User: Which surface of this Clostridia minor capsid protein does my minibinder cover?

Target: MIIKVGIHFNTKQLHAKSAVLKQQAQEFVGNELLRKCDPYVPFDTGMLRDSGISHSKPEEGYLLWKTPYAAVQWYAGVSRGLRGKKWALRAWADHGKLILKNARILAKG

Starting binder: MSDKEVFKKLQELLKEFKKEEGISPDNPFAGNIKAKKDGDEVVFDIDINDEEVSDEAKDKFFKKLREFLDSL

The predicted pose of the binder on its target:
């Protein structure tokens, strides 16, 4: 049984100068969070990380990891440095303030 | 710990944080994370809005969030 791990984010309550700038801020948040996840994602062959790159739709507010082991690694992954379980939430906890700051700057134009 | 328990504790953490920092309960602070199971997918929603939250309060929240996650 394959279980997907998805992260949805939305910017509907982010104040922006225009709809275009709001969309740019959303894409920025998605791409940045996905990139910041790299050091946190459990890594063996890189398949889990690569699945996040190939399946995510940051412009739609959606990050998705899809492998046979994604859910097992999400809930029970063993820590090795920063890599381990709940990687996207830990990356958000570590980098979310800066990501939000930059997204707000982009939304203001 | 189950997803429901994690979600419930995250909601409690955010609620307590907003109370401690004098932040309106209606503030959709962008550190708010909601979790649910949807078929074969586990979904975590992150609301993006940090208006009316000071940098100092944001630092405290993200530190508390990381400490909570590390405790799991």
């Amino acid at each position: 049984m394959i279980i997907k791990v998805g992260i949805h984010f939305n910017t509907k309550q982010l104040h922006a100068k225009s709809a275009v700038l709001k969309q740019q801020a959303q894409e920025f948040v998605g791409n940045e969070l996905l990139r910041k996840c790299d050091p946190y994602v459990p890594f063996d062959t890189g398949m889990l990380r690569d699945s996040g790159i190939s399946h995510s739709k940051p412009e739609e507010g959606y990050l998705l990891w899809k492998t046979p082991y994604a859910a097992v690694q999400w809930y029970a992954g063993v820590s090795r440095g920063l890599r381990g379980k709940k990687w996207a939430l830990r990356a958000w906890a570590d980098h979310g303030k800066l990501i939000l700051k930059n997204a707000r700057i982009l939304a203001k134009g | 710990m189950s997803d429901k328990e994690v979600f419930k504790k995250l909601q409690e953490l955010l609620k307590e944080f907003k109370k401690e920092e004098g932040i309106s309960p209606d503030n959709p602070f962008a550190g708010n994370i909601k979790a649910k199971k949807d078929g074969d997918e586990v979904v975590f929603d992150i609301d993006i809005n940090d208006e009316e939250v000071s940098d100092e309060a944001k630092d405290k929240f993200f530190k508390k969030l990381r400490e909570f996650l590390d405790s799991l």

Reply: It covers an exposed strand and a neighbouring helical face. The binder's second strand pairs with target Gly6, His8 and Asn10, while its second helix lies along target Leu89 to Lys97. Every structure, gain, loss and neutral effect described here is computed rather than measured.

User: Each design alters the incumbent, the best binder so far. Does swapping aspartate 3 to tryptophan and isoleucine 48 to glutamine favour or disfavour binding?

Reply: It disfavours predicted binding. Binder Asp3, in the first helix, hydrogen-bonds to target Tyr75, and the binder's loop residue Ile48 nestles against target Phe9, Trp92 and Leu100. Polar glutamine probably suits that greasy patch poorly, but the variant has no reliable placement, and either swap could be responsible.

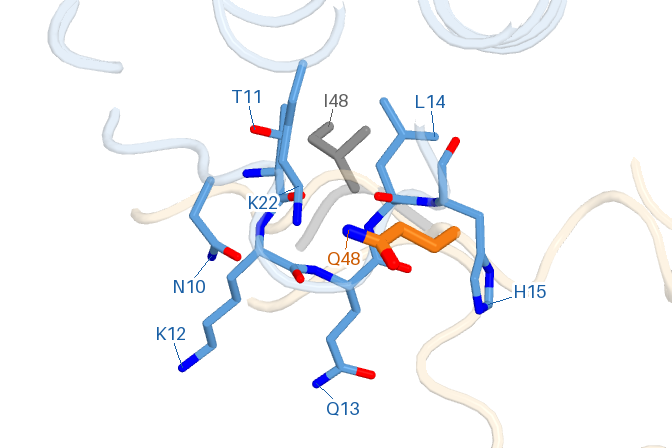
Isoleucine 48 (gray) to glutamine (orange), overlaid on the earlier pose, with target residues including Asn10, Thr11 and Leu14 in blue. Dashes in these pictures mark polar contacts in a single prediction; the text counts only contacts that most of the models share.

User: Characterise the effect of phenylalanine 62 to tyrosine.

Reply: Neutral: predicted binding is about the same, and the incumbent stays. On the binder's second helix, Phe62 touches target Trp92, Ala93, Gly96 and Lys97. Tyrosine keeps only the Ala93 and Lys97 contacts, but retaining an aromatic ring may be enough.

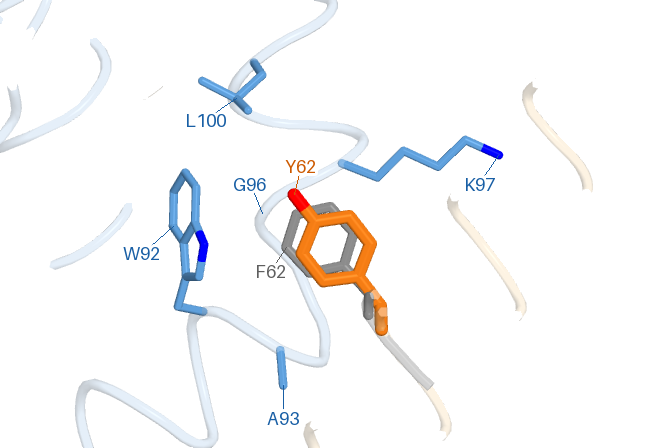
Phenylalanine 62 to tyrosine, beside target Trp92, Ala93, Gly96 and Lys97.

User: Quick check on glutamate 41 to aspartate with isoleucine 46 to aspartate: gain, loss, or wash?

Reply: A predicted loss. On the binder's pairing strand, Glu41 touches target Lys4 and hydrogen-bonds to target Tyr62, while Ile46 sits among target Ile7, Phe9 and Trp92. The new contacts are uncertain. Burying a charge at 46 is plausibly costly, though this design cannot separate the swaps.

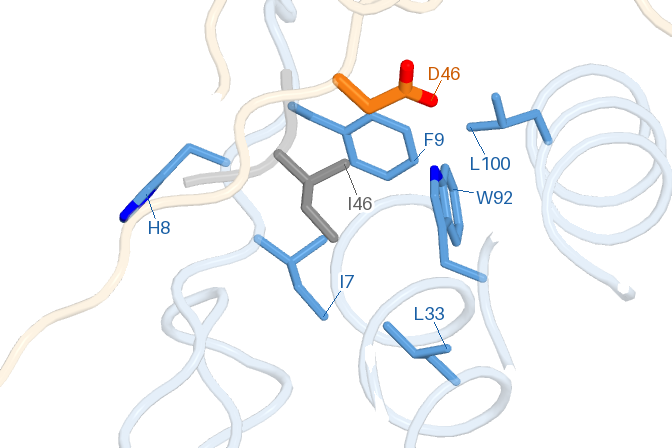
Isoleucine 46 to aspartate, near target Ile7, Phe9 and Trp92.

User: Does glutamate 41 to glutamine enhance binding?

Reply: Yes, predicted binding improves greatly, and this design becomes the incumbent. The neutral amide lies against target Ile3 instead of Lys4 and Tyr62. Binder Asp45 gains a hydrogen bond to target Asn10, while contacts with target Ile7 and His15 are lost elsewhere. The strand may settle differently, but these shifts do not clearly explain so large a gain.

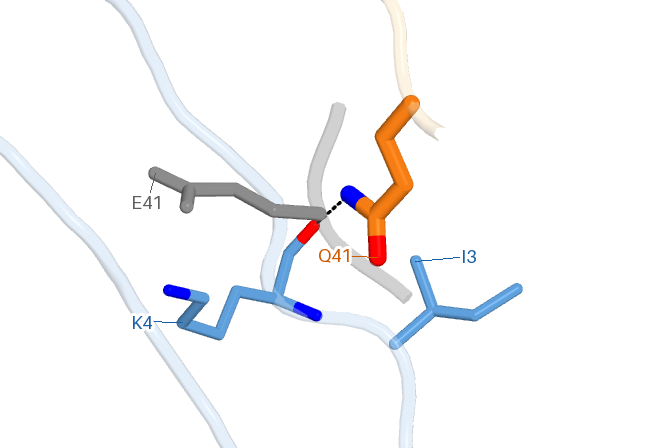
Glutamate 41 to glutamine, with the old binder overlaid on the new pose, beside target Ile3 and Lys4.

User: Assess whether alanine 30 to glycine with leucine 65 to methionine is likely to gain or lose affinity.

Reply: It is expected to lose affinity. Binder Ala30, in a loop, only grazes target Leu100 and Arg104, and glycine makes no lasting contact. In the binder's second helix, methionine keeps leucine's contact with target Ala93 and adds Trp92. The contacts offer little explanation, although both swaps add flexibility.

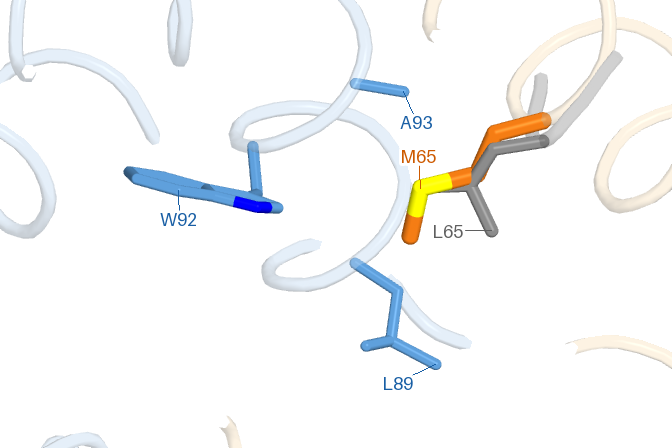
Leucine 65 to methionine, facing target Leu89, Trp92 and Ala93.

User: Comment on whether phenylalanine 44 to leucine with asparagine 49 to tyrosine favours binding.

Reply: It strongly disfavours modelled binding. Binder Phe44 reaches from the strand to target Trp74, Lys86 and Leu89; leucine keeps Leu89 and picks up Ile7 but loses the other two. Binder Tyr49 retains asparagine's contacts with target Gln13 and Arg104. That points to the missing ring at 44, without proving it.

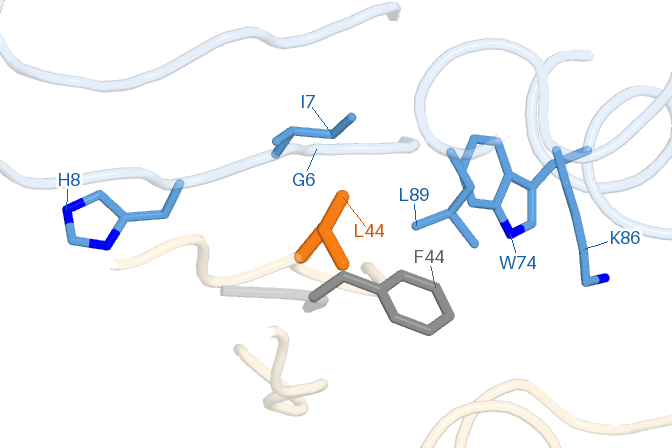
Phenylalanine 44 to leucine, among target Ile7, Trp74, Lys86 and Leu89.

User: Characterise leucine 65 to methionine on its own.

Reply: Unfavourable: predicted binding suffers. Methionine again adds target Trp92 to the Ala93 contact, while binder Asp45 loses its hydrogen bond to target Asn10. Branched leucine may simply fit better, so touching more residues need not help.

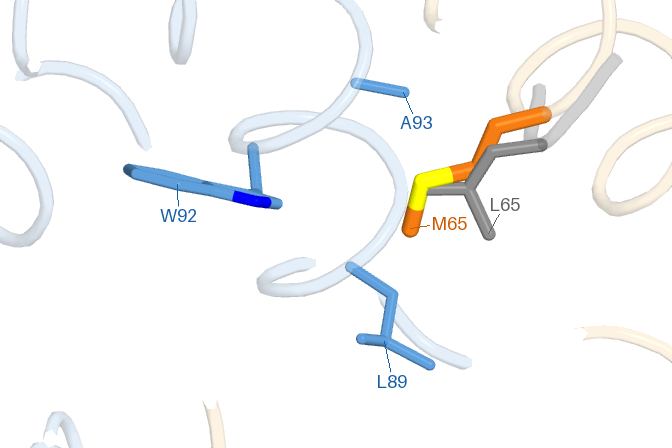
Leucine 65 to methionine, beside target Leu89, Trp92 and Ala93.

User: Isoleucine 46 to threonine: gain, loss, or wash?

Reply: A large predicted loss. Binder Ile46 presses against target Phe9 and Trp92 and makes backbone hydrogen bonds with target His8 and Asn10. Threonine loses all of these and touches only target Leu100. A smaller, polar side chain apparently cannot anchor this part of the strand.

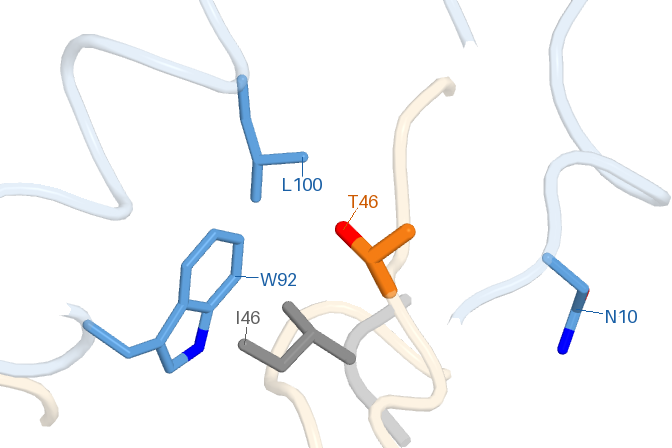
Isoleucine 46 to threonine, with the old binder overlaid on the new pose, near target Asn10, Trp92 and Leu100.

User: Does isoleucine 46 to leucine with phenylalanine 62 to glutamine enhance binding?

Reply: No, it sharply reduces predicted binding. Both original side chains touch target Trp92, one from the strand and one from the helix. No dependable complex emerges. Reshaping one and making the other polar may undo their shared hydrophobic cluster, but leucine's own effect is unknown.

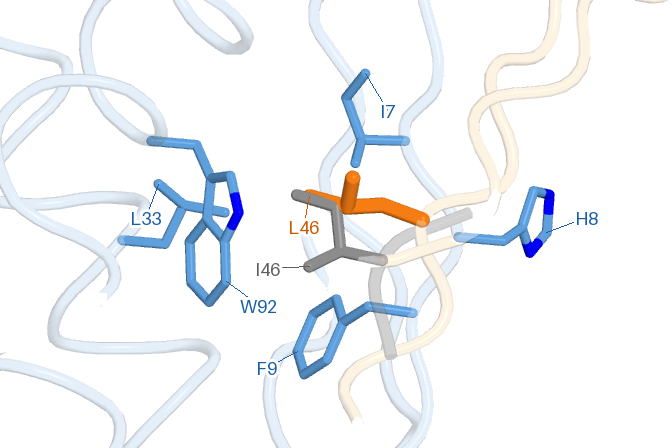
Isoleucine 46 to leucine, near target Ile7, Phe9 and Trp92.

User: Is aspartate 38 to valine with phenylalanine 44 to lysine likely to gain or lose affinity?

Reply: It is expected to lose a great deal. Binder Asp38, on the first strand, touches target Tyr62, and binder Phe44 lies by target Trp74, Lys86 and Leu89. The variant's position is unresolved. Lysine would bring positive charge into a largely greasy site beside another lysine, though valine may contribute too.

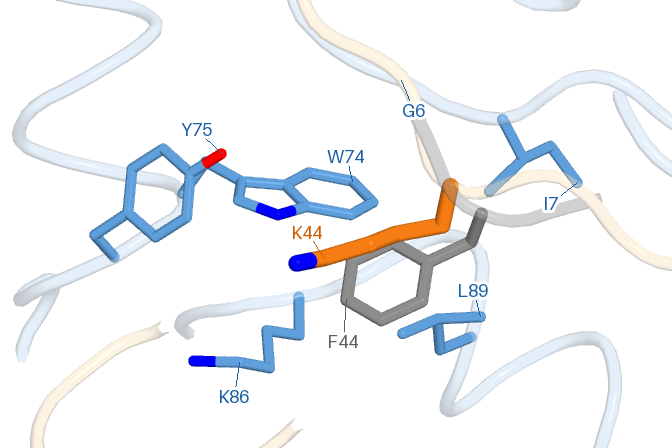
Phenylalanine 44 to lysine, among target Trp74, Tyr75, Lys86 and Leu89.

User: Does aspartate 45 to phenylalanine favour or disfavour binding?

Reply: It disfavours computed binding. From the binder's strand, Asp45 hydrogen-bonds to target His8 and Asn10. Phenylalanine still rests on His8 but cannot make those bonds, suggesting that this spot prefers a polar partner.

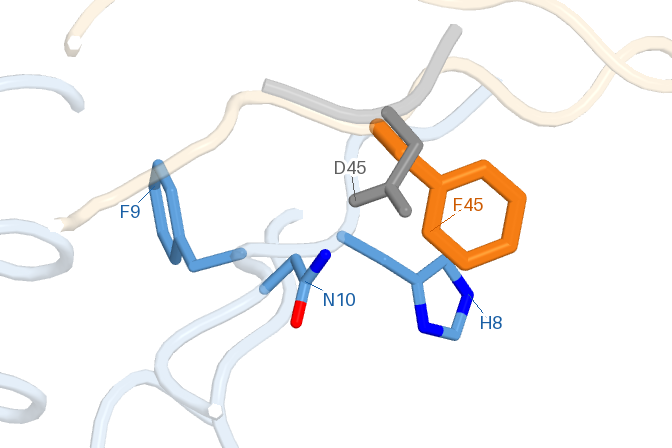
Aspartate 45 to phenylalanine, opposite target His8, Phe9 and Asn10.

User: Characterise aspartate 45 to tyrosine with phenylalanine 62 to serine.

Reply: Very unfavourable: predicted binding suffers badly. The swaps remove the carboxylate that bonds to target His8 and Asn10 and the ring that covers the target helix around Gly96. Either could matter, and there is no trustworthy arrangement from which to read new contacts.

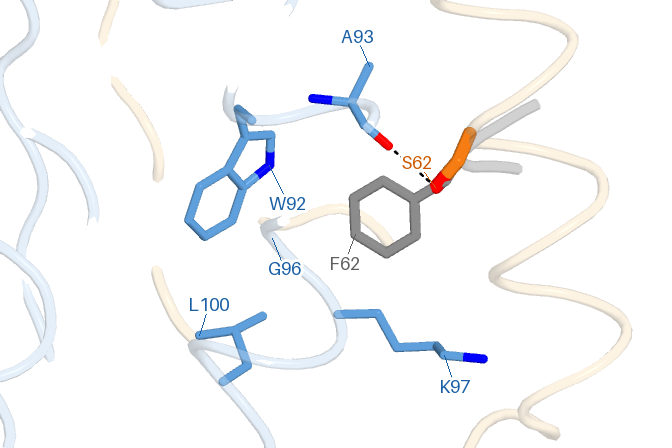
Phenylalanine 62 to serine, beside target Trp92, Ala93, Gly96 and Lys97.

User: Quick check on phenylalanine 62 to lysine: gain, loss, or wash?

Reply: A large predicted loss, with no well-defined complex. Target Ala93 and Gly96 are small, probably leaving a shallow bed for a ring beside Trp92. Lysine lacks that flat surface and would put a like charge near target Lys97.

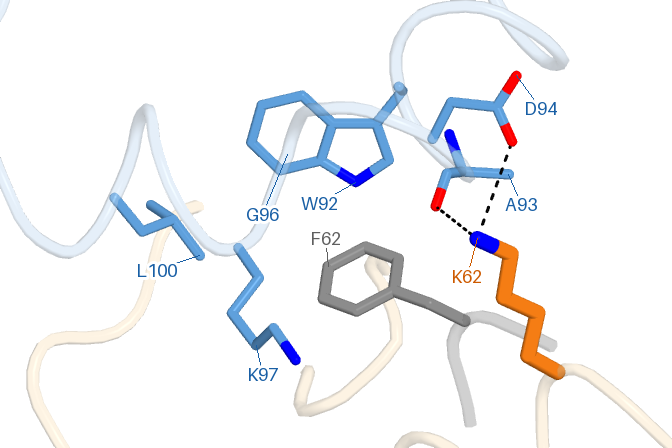
Phenylalanine 62 to lysine, near target Trp92, Gly96 and Lys97.

User: Does glycine 31 to alanine with leucine 72 to phenylalanine enhance binding?

Reply: Yes, it enhances predicted binding, and both swaps join Gln41 in the incumbent. At the binder's tail, Phe72 keeps leucine's contacts with target Lys85 and Lys86 and adds a backbone hydrogen bond to Lys86. The binder's loop Gly31 only brushes target Trp92 and Leu100; alanine has no stable contact but may stiffen the loop. Elsewhere, binder Lys37 meets target Ile2, and binder Asp40 pairs its backbone with target Ile3. Neither swap can take the credit alone.

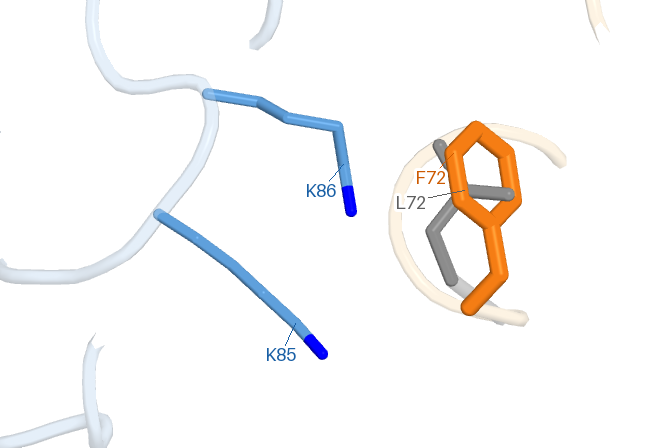
Leucine 72 to phenylalanine, beside target Lys85 and Lys86.

User: Assess valine 43 to arginine with isoleucine 48 to tryptophan: is affinity likely to rise or fall?

Reply: It is expected to fall steeply. Binder Val43 touches target Ile7, His8 and Tyr62, whereas arginine merely skims target Gly6. Binder Ile48 fits among target Phe9, Thr11, Leu14, Trp92 and Leu100; tryptophan keeps only Leu100 and loses the backbone bond to target Asn10. Either replacement may be too bulky.

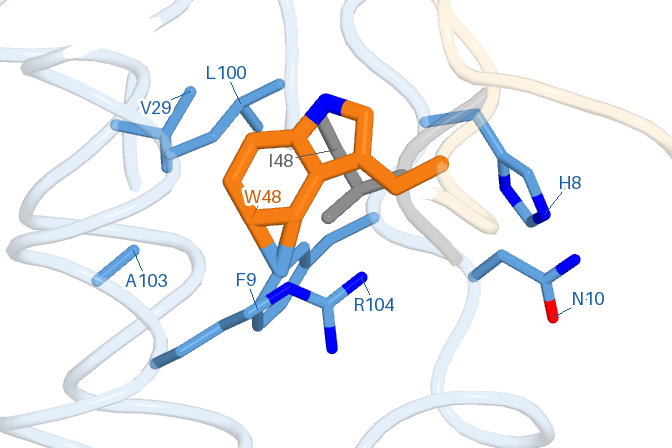
Isoleucine 48 to tryptophan, near target Phe9, Asn10 and Leu100.

User: Comment on whether leucine 69 to alanine favours binding.

Reply: It strongly disfavours predicted binding. Late in the binder's second helix, Leu69 touches target Lys86, Leu89 and Arg90. Alanine reaches only Leu89 and loses a backbone hydrogen bond to Lys86, probably leaving this end of the helix poorly supported.

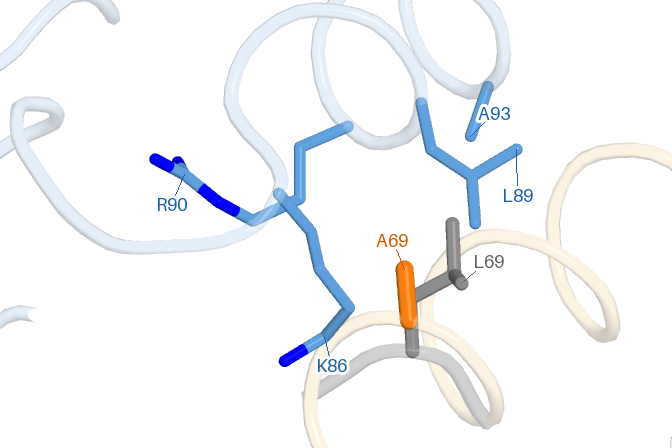
Leucine 69 to alanine, facing target Lys86, Leu89 and Arg90.

User: Characterise glutamine 41 to asparagine.

Reply: Very unfavourable: modelled binding drops sharply. The shorter amide still touches target Lys4, but binder Lys37 and Asp40 lose their hold on target Ile2 and Ile3, while binder Asp38 gains a hydrogen bond to target Tyr62. Side-chain length may govern how the adjoining turn meets the target strand.

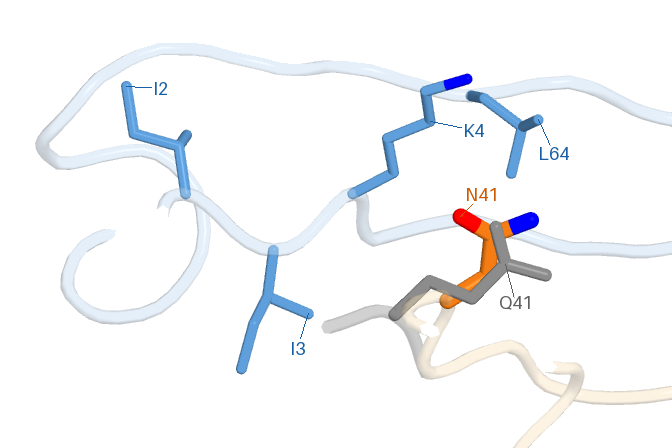
Glutamine 41 to asparagine, beside target Ile2, Ile3 and Lys4.

User: Valine 43 to tryptophan: gain, loss, or wash?

Reply: A predicted loss. Tryptophan keeps valine's contacts with target Ile7, His8 and Tyr62 and adds Gly6 and Leu64, but binder Glu51 loses its salt bridge to target Arg104. Compact valine, which favours strands, may seat the binder better.

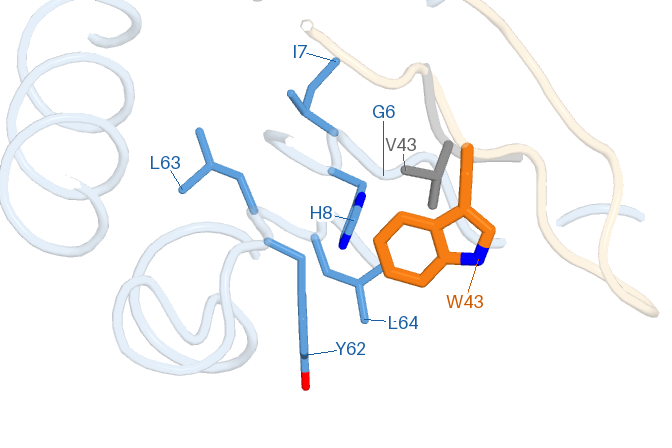
Valine 43 to tryptophan, among target Gly6, His8, Tyr62 and Leu64.

User: Which design is best overall?

Reply: The incumbent, carrying glycine 31 to alanine, glutamate 41 to glutamine and leucine 72 to phenylalanine. It is predicted to bind far better than the start, with a confidently modelled interface.

Final binder: MSDKEVFKKLQELLKEFKKEEGISPDNPFAANIKAKKDGDQVVFDIDINDEEVSDEAKDKFFKKLREFLDSF

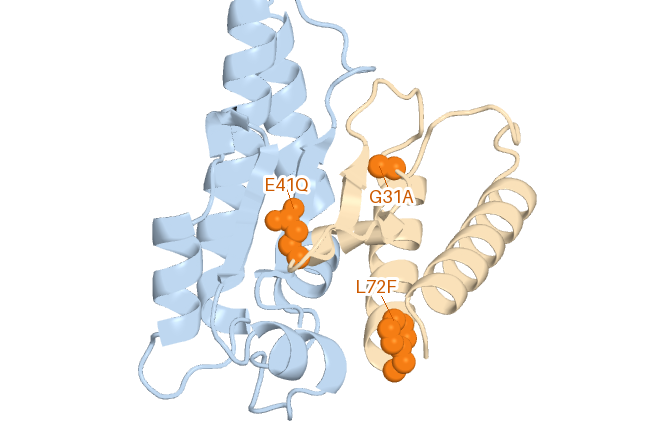
The final complex, with the target pale blue, the binder pale orange and the side chains that differ from the start as orange spheres.

User: What does this target want from a binder?

Reply: The predictions favour a paired strand anchored by hydrophobic side chains: binder Phe44 against target Trp74 and Leu89, and binder Ile46 and Ile48 against target Phe9 and Trp92. Along that binder strand they prefer glutamine at 41, compact valine at 43 and hydrogen-bonding aspartate at 45. On the binder's helix they favour an aromatic ring at 62 and leucines at 65 and 69, and in its loops Ala31 and Phe72 as a pair.

They argue against polar side chains at binder position 46, lysine at 62, shortening 41 or 69, and large rings at 43 or 45. Replacing binder Phe44 or Ile48 also looks risky, although that evidence comes only from paired swaps.